# Nanobody design against glutamate racemase from Clostridia

Target sequence: MKIGIYDSGIGGLSVLHRALKKMPEAEFIYYADTKHVPYGEKTREQIKGYVEEVLNFLIAKEVDAIVIACNTATSVATKEFRGEFAVPIVGMEPAVKRALKLYQDMQKRILVTATPVTIAGEKLHSLLEKVDTEHEVDLAPLPKLVRFAEAGRFQDPEVDEYLKNSLQSYTLNQYAAVVLGCTHFNYFKQSFRKIFPGEIHFVDGNEGTLRQLKRVLPEQTTPGEPSKVTYYFSGKPVDDEGMKKIQACMMQLDKVYEIK

Starting nanobody (VHH), numbered sequentially along the chain: QVQLVESGGALVQPGGSLRLSCAASGFTLSRGLPRWYRQAPGKEREWVAGMTPDGSLISYEDSVKGRFTISRDDARNTVYLQMNSLKPEDTAVYYCNVLGRYDYWGQGTQVTVSS

Predicted starting complex, target first:
């Protein structure tokens, strides 16, 4: 079984990282659209064009399903748009509903961090109208985290300063959890913990997204070879230098992914 | 043909030491990202330690930092995990993993820490 995992950059490696554990016998194609990252700084029309191009590329590779592992691209790729393609296409689950359920009894708020495109998107606002009836959710755009992640700057003092400045207008002790509303933000759980005055929890869409992926795929009963992963940057196979970057990202994800 | 084979798991007393070995065959370890995982009964497999392909960066899960050391011998195509100051909580099956263009897993070696 062959699964395409698509992100604007290296943020989708957080989904691949979990998928390798949850689906150990699947073959993966990971596609990063590095020519156009960050998507959070593009127009919705530009993003739709990029998404269409990548989806057609992956379908030509004969994948059985595609995960759009980019919250920004997911917010643009509507159900109707995805329905135009011959394979199942799963987007990132926005984790705010789960965050509300997990922390509703703490009488604290939820901070949703995301890109500006995701925050402006109808998908997020429609969901909040349905699930945030007590108005416990605040929104924080953090577009520069995508640039830091793409530069491999996971534990840089400038990341800490950026978060501090970006969140200075928020009352940080009122939050129980941070929703990581962009797959790139998973790299920065350590930096987030430095900024908040107490213990802060993290919620992302990775588990929900993979659960949805399993629902649209046939049952996996065949004993397999080790998972093969093929990596592309904007249509080109990743070379040895690109593999070093991916492996550095995977090592950072090993360390931070278990932070709750 | 392609294999990761762990060895060195044993029963030890608390405070003891073990060295796990992971021999790779059928592929070149030096281009991969070697990792150690462990799985206690009834729990999910959890990451323990990893190192970059060139060995320049090494990382540990917080509960083992300072007690465990990951290393590699590229000439022997082998990854090691030196485990010191062992605790009952370290009891698990330990798995070797190497991530590259394939995600290779070993079959595991049992470590039991008990008096």
């Amino acid at each position: 079984m062959k699964i395409g995992i698509y992100d604007s950059g290296i943020g989708g490696l957080s989904v691949l990282h979990r998928a390798l554990k949850k689906m150990p016998e699947a073959e993966f194609i990971y596609y990063a659209d590095t020519k156009h990252v960050p998507y959070g700084e593009k127009t919705r029309e530009q993003i739709k064009g990029y998404v269409e191009e990548v989806l057609n590329f992956l379908i030509a590779k004969e994948v059985d399903a595609i995960v759009i592992a980019c919250n920004t691209a997911t917010s643009v790729a509507t159900k109707e748009f995805r329905g135009e393609f011959a394979v199942p296409i799963v987007g990132m689950e926005p984790a705010v509903k789960r965050a509300l359920k997990l922390y509703q009894d703490m009488q604290k708020r939820i901070l949703v961090t995301a890109t500006p495109v995701t925050i402006a998107g109808e998908k997020l606002h429609s969901l909040l109208e349905k699930v945030d009836t007590e108005h416990e959710v605040d929104l924080a755009p953090l577009p520069k985290l995508v640039r830091f992640a793409e530069a491999g700057r996971f534990q840089d003092p400038e990341v800490d300063e950026y978060l501090k400045n970006s969140l200075q207008s928020y009352t940080l002790n009122q939050y129980a959890a941070v929703v990581l509303g962009c797959t790139h933000f998973n790299y920065f759980k350590q930096s987030f913990r430095k900024i908040f005055p107490g213990e802060i929890h993290f919620v992302d869409g990775n588990e929900g997204t993979l659960r949805q992926l399993k629902r649209v795929l046939p049952e996996q009963t065949t004993p397999g070879e080790p998972s093969k992963v093929t990596y592309y940057f904007s249509g080109k196979p990743v070379d040895d230098e690109g593999m070093k970057k991916i492996q550095a990202c995977m090592m950072q994800l090993d360390k931070v992914y278990e932070i709750k | 043909q392609v294999q990761l084979v762990e060895s060195g798991g044993a029963l030890v007393q608390p405070g003891g030491s073990l060295r796990l070995s992971c021999a790779a065959s059928g592929f070149t370890l030096s281009r991969g990202l070697p990792r150690w995982y462990r799985q206690a009964p009834g729990k999910e497999r959890e990451w323990v330690a990893g190192m970059t392909p060139d060995g320049s960066l090494i990382s540990y899960e917080d509960s083992v930092k300072g007690r465990f050391t990951i290393s590699r011998d590229d000439a022997r195509n082998t990854v090691y995990l030196q485990m010191n100051s062992l605790k009952p909580e370290d009891t698990a099956v330990y798995y070797c993993n190497v991530l590259g263009r394939y995600d290779y897993w070993g079959q595991g070696t049992q470590v039991t820490v008990s008096s």

All structures here are computed, and every effect on binding is a call based on how a prediction model judged the interface, not a measurement.

## CDR3 and CDR1

The first mutant, p.Gly100Ile, was predicted to bind far worse than the starting design. In CDR3, Gly100 had only grazed the target's Tyr231, Met243 and Gln247, and with isoleucine the model found no reliable placement for the nanobody. The site may lack room for a branched side chain, or the loop may need glycine's backbone freedom.

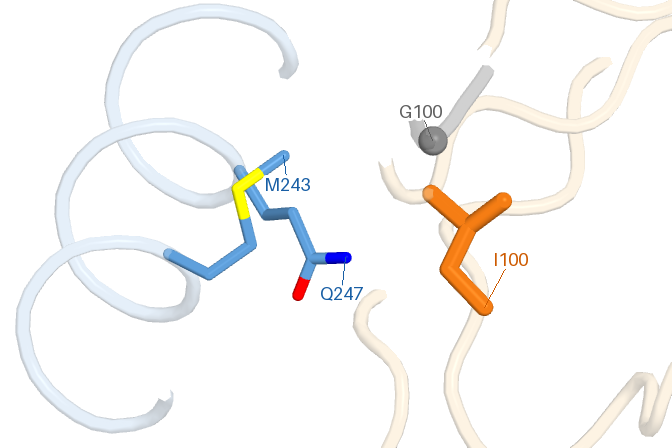
Close-up of p.Gly100Ile near Met243 and Gln247, with the old side chain in gray, the new one in orange and target residues in blue. Only one of the repeated predictions is pictured each time, with dashes for its possible hydrogen bonds; only those that persist from model to model count as bonds in the text.

The CDR3 mutation p.Tyr104Gln was expected to reduce affinity sharply. Tyr104 had rested against the target's Pro226, and the mutant had no dependable pose. Aromatic rings stack well on proline, which a flexible, polar glutamine probably could not imitate.

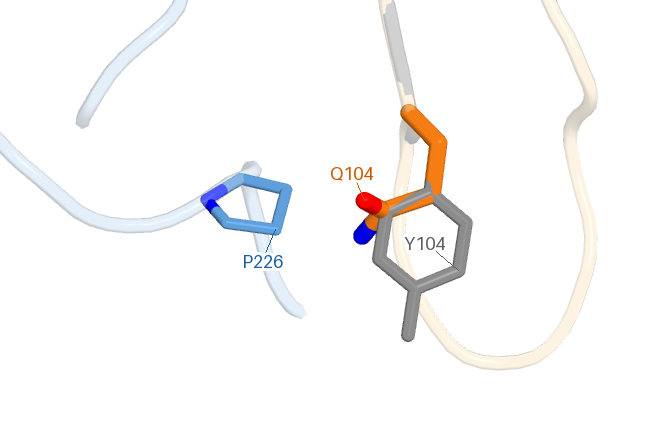
The p.Tyr104Gln mutant laid onto the earlier design's pose, beside target Pro226.

With p.Gly32Met + p.Tyr104Ser, the nanobody was much less likely to bind, by the model, and its placement was uncertain. Methionine added bulk in CDR1 where Gly32 had just brushed target Gln247, while serine removed the ring that lay on target Pro226. The result fitted a need for that ring, although the two effects could not be separated.

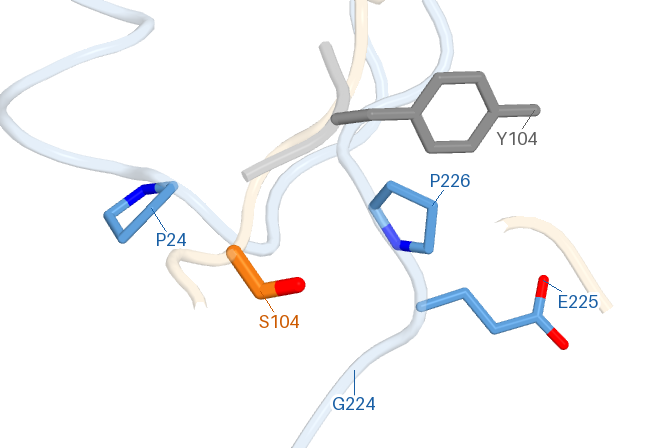
The p.Tyr104Ser mutation laid onto the earlier design's pose, with target Pro24, Gly224, Glu225 and Pro226.

## CDR2 and CDR3 at the target's Gln247 helix

In CDR2, p.Thr52Leu was predicted to be advantageous, and this mutant became the current lead. Thr52 had packed against target Met251, whereas leucine also reached Gln247 and Ala248 on the same helix. The longer, nonpolar side chain probably covered this surface more fully, outweighing the loss of a hydrogen bond from the nanobody's Arg101 to the backbone of target Val238.

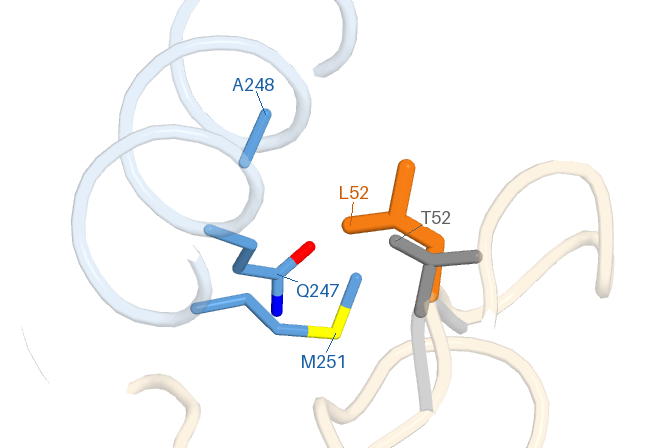
Close-up of p.Thr52Leu with target Gln247, Ala248 and Met251.

Adding p.Leu99Phe in CDR3 was expected to enhance affinity, and it was carried forward into the current lead. Like leucine, phenylalanine lay against target Met250 and made a backbone hydrogen bond to Gln247, but it also packed on Leu20 and Gln247. The larger ring seemed to fill a hydrophobic space between target helices.

Nearby, the nanobody's Gly100 gained a backbone hydrogen bond to target Tyr231, and Arg101 regained its bond to target Val238 and packed on Met243. The nanobody's Leu52 lost touch with target Gln247.

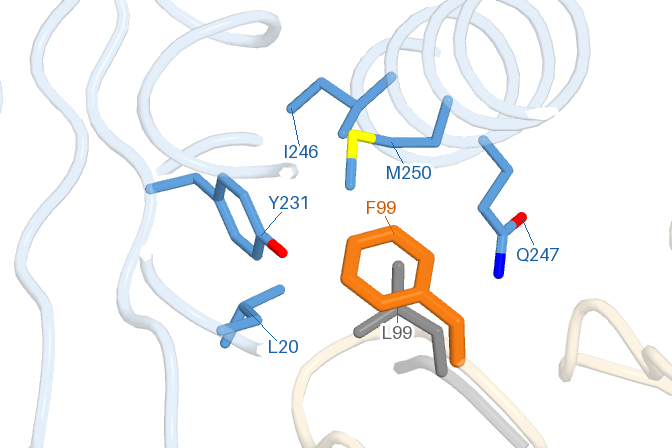
Close-up of p.Leu99Phe among target Leu20, Tyr231, Ile246, Gln247 and Met250.

## CDR3 along the target's strand

The model rated p.Tyr102Gln as much less likely to bind than the current lead. Glutamine still lay against target Lys228, as tyrosine had, but the nanobody's Gly100 lost its bond to target Tyr231, and framework Tyr37 left target Lys21. New salt bridges, from Glu44 to target Lys21 and from Arg101 to target Asp240, did not compensate. The ring may have helped seat the loop, though the contacts did not fully explain so large a drop.

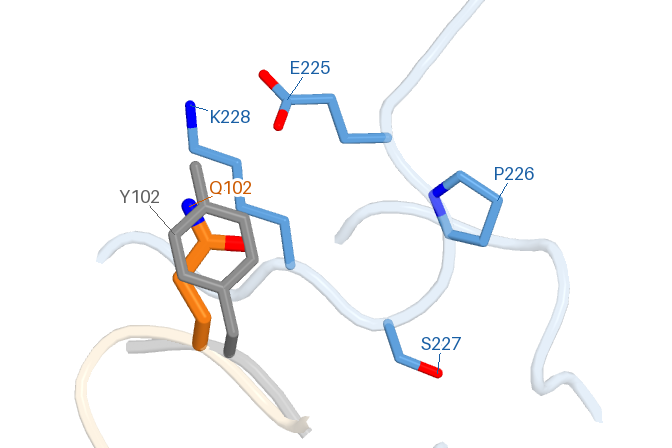
Close-up of p.Tyr102Gln beside target Glu225, Pro226, Ser227 and Lys228.

The charge reversal p.Arg101Glu was predicted to bind worse. Backbone pairing with target Val229 survived, but the hydrogen bond to Val238 and the packing on Met243 were lost. Elsewhere, the nanobody's Arg35 gained packing on target Asp254, while Tyr37 left target Lys21. Glutamate lacks arginine's reach and hydrogen-bond donors, and its charge was probably ill suited to a site near target Asp239 and Asp240.

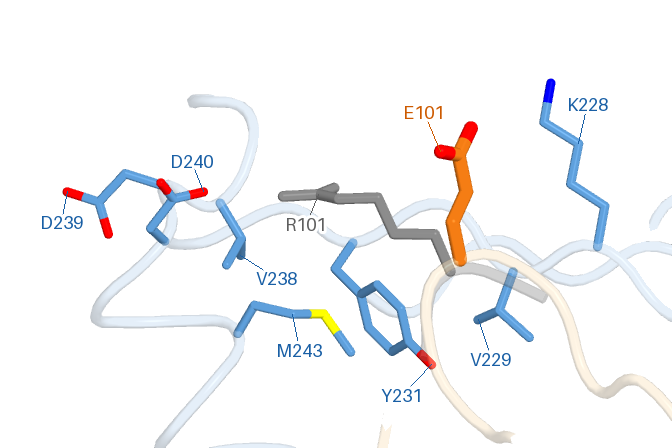
Close-up of p.Arg101Glu with target Val229, Val238, Asp239, Asp240 and Met243.

A large loss of affinity was expected for p.Ser59Gln + p.Arg101Leu. In CDR2, position 59 traded contact with target Met251 for Lys255. Leu101 kept only the backbone pairing with target Val229, and the contacts from Gly100 to target Tyr231 and from Tyr37 to target Lys21 disappeared. Even a hydrophobic replacement did not keep arginine's packing on target Met243, suggesting that length mattered, though Gln59 may have shared the blame.

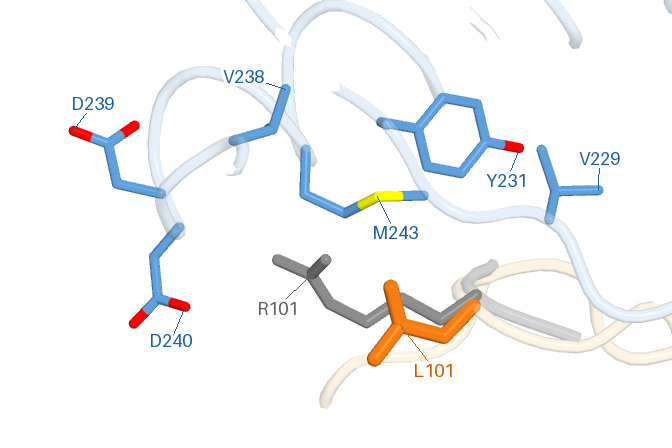
Close-up of p.Arg101Leu with target Val229, Val238, Asp240 and Met243.

## CDR2 together with CDR3

The pair p.Leu57Pro + p.Phe99Leu was predicted to be highly damaging, and no trustworthy pose emerged. It replaced a CDR2 leucine lying on target Met251 and removed the ring that reached target Leu20. Because Leu99 had been compatible with a pose earlier, proline may have added harm by distorting CDR2.

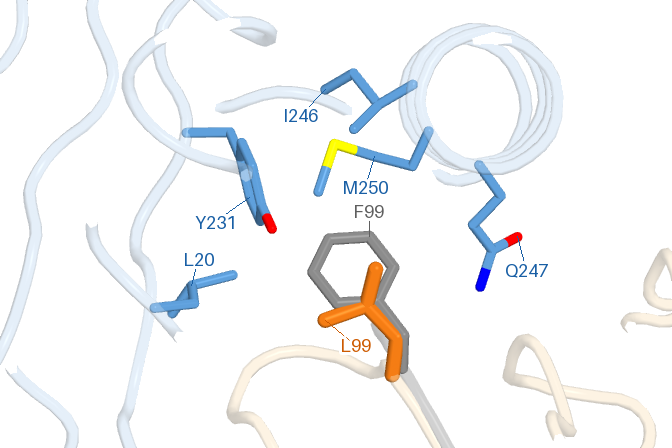
The p.Phe99Leu mutation laid onto the earlier design's pose, among target Leu20, Tyr231, Ile246, Gln247 and Met250.

At the same positions, p.Leu57Phe + p.Phe99Asn was also predicted to bind far worse, with no settled placement. Asparagine put a small polar group where the ring had met target Leu20 and Met250, plausibly a poor match. Phenylalanine added bulk at the contact with target Met251, and its own effect was not isolated.

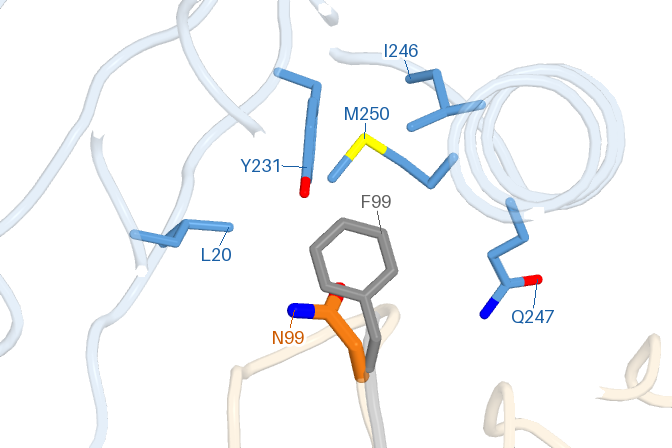
The p.Phe99Asn mutation laid onto the earlier design's pose, facing target Leu20, Tyr231, Ile246, Gln247 and Met250.

For p.Pro53Phe + p.Asp103Gly, the model found binding much less likely and could not place the nanobody with confidence. Pro53 had packed on target Gln247, while Asp103 had touched target Leu20 and paired backbones with Ser227. Phenylalanine may have crowded the helix, glycine may have loosened CDR3, or both.

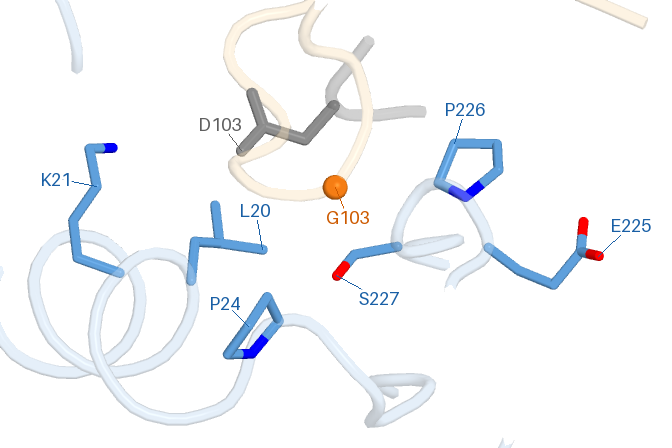
The p.Asp103Gly mutation laid onto the earlier design's pose, near target Leu20, Lys21, Pro226 and Ser227.

## Charged contacts in CDR1 and CDR3

In CDR1, p.Arg35Pro was expected to reduce affinity greatly. Arg35 had formed a salt bridge with target Asp254, despite sitting near the like charge of target Lys21, and the mutant had no reliable pose. Proline removed the charge and a backbone hydrogen-bond donor, so it may have disturbed the nanobody's strand as well as the interface.

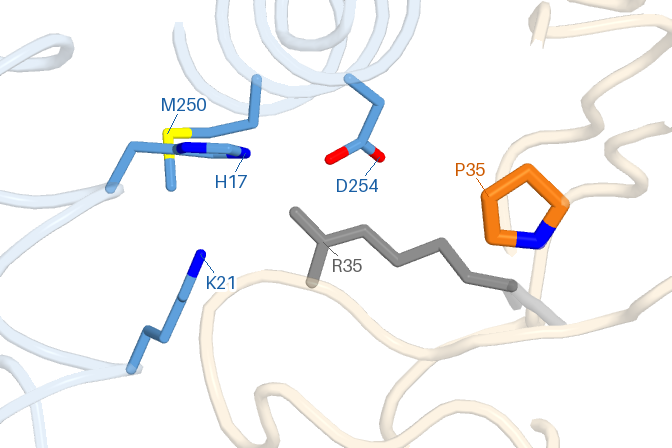
Close-up of p.Arg35Pro with target His17, Lys21, Met250 and Asp254.

The CDR3 mutant p.Arg101His + p.Tyr102Lys was predicted to be strongly damaging. Histidine kept the backbone pairing with target Val229 but lost Val238 and Met243, like the other shorter replacements. Lysine stayed against target Lys228 and added a salt bridge to Glu225. However, the nanobody's Gly100 and Asp103 lost their respective contacts with target Tyr231 and Leu20, suggesting that the new charge pair could not make up for a less well seated loop.

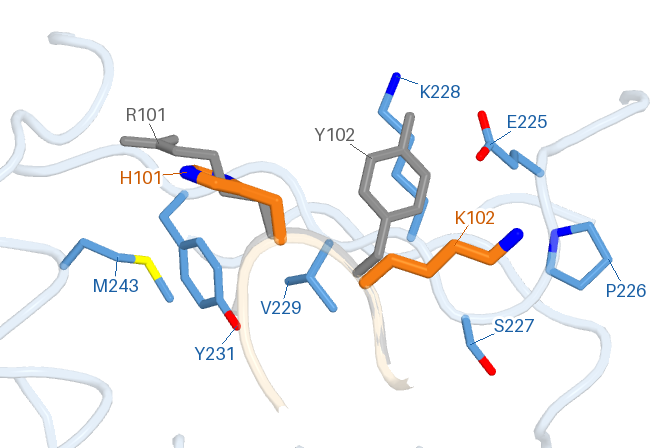
Close-up of p.Arg101His + p.Tyr102Lys with target Glu225, Lys228, Val229, Tyr231 and Met243.

## CDR1 and CDR2 around the target's Met251

The mutant p.Pro34Ser + p.Leu57Ser was predicted to bind better and became the current lead. Position 34 made no steady target contact before or after, and Ser57 only skimmed target Met251, where leucine had packed. The gains lay in neighbouring nanobody residues: Leu33 packed on target Met250 and Met251, and Leu52 returned to target Gln247. The serines may have let both loops settle against the helix, but neither could be credited alone.

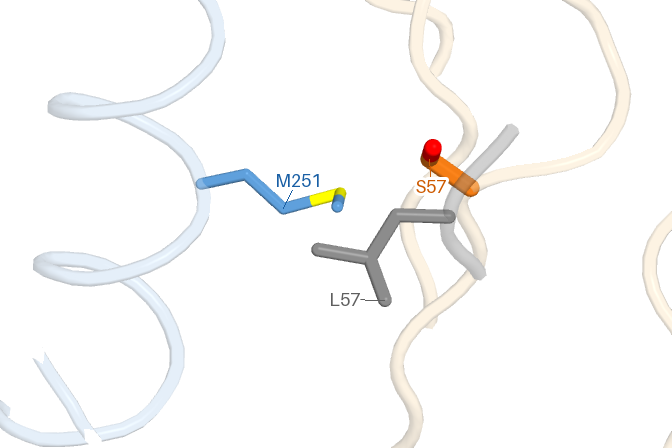
Close-up of p.Leu57Ser beside target Met251.

Combining p.Arg31Thr + p.Leu52Ile was predicted to be tolerated, with about the same expected affinity, and the current lead was retained. Thr31 kept the backbone hydrogen bond to target Gln247 but lost the salt bridge to Asp240. Ile52 touched target Met251 without reaching Gln247 or Ala248, and the nanobody's Tyr37 lost a hydrogen bond to target Asp254. These contacts seemed dispensable in this setting, though the contact changes did not explain why.

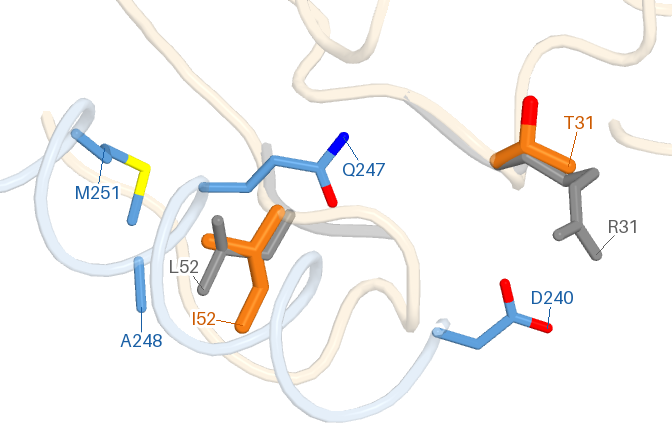
Close-up of p.Arg31Thr + p.Leu52Ile with target Asp240, Gln247, Ala248 and Met251.

## The whole interface

The best design carried p.Pro34Ser + p.Thr52Leu + p.Leu57Ser + p.Leu99Phe. It had a confidently modelled interface and was predicted to bind far better than the starting nanobody.

Final sequence: QVQLVESGGALVQPGGSLRLSCAASGFTLSRGLSRWYRQAPGKEREWVAGMLPDGSSISYEDSVKGRFTISRDDARNTVYLQMNSLKPEDTAVYYCNVFGRYDYWGQGTQVTVSS

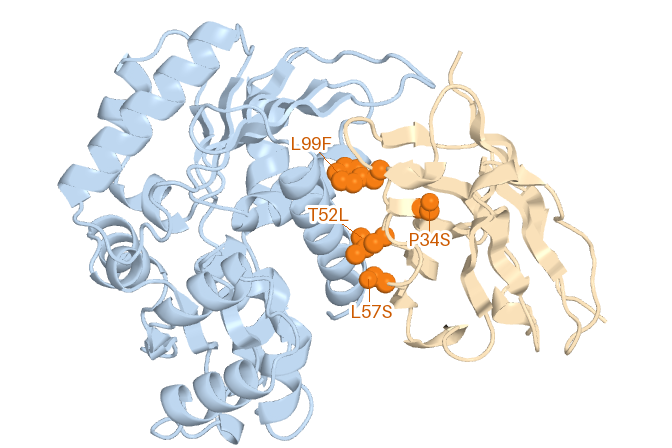
The whole final complex, with the target in pale blue, the nanobody in pale orange and side chains that differ from the start as orange spheres.

The predictions favored hydrophobic cover of the target's Gln247 helix: an aromatic ring at nanobody position 99 reaching target Leu20 and Met250, and leucine, or possibly isoleucine, at 52 against target Met251. Serines at nanobody positions 34 and 57 were favored as a pair.

In CDR3, the model preferred glycine at 100, a long, hydrogen-bonding arginine at 101, and tyrosines at 102 and 104 against target Lys228 and Pro226, alongside backbone pairing with target Ser227 and Val229. The nanobody's Arg35 and Asp62 supplied salt bridges to target Asp254 and Lys255, though Asp62 was never varied, and the bridge from Arg31 to target Asp240 appeared optional.

The predictions argued against bulk at nanobody position 100, shorter or acidic side chains at 101, polar replacements for the CDR3 rings, and proline at 35. New salt bridges did not rescue mutants in which CDR3 lost its other contacts.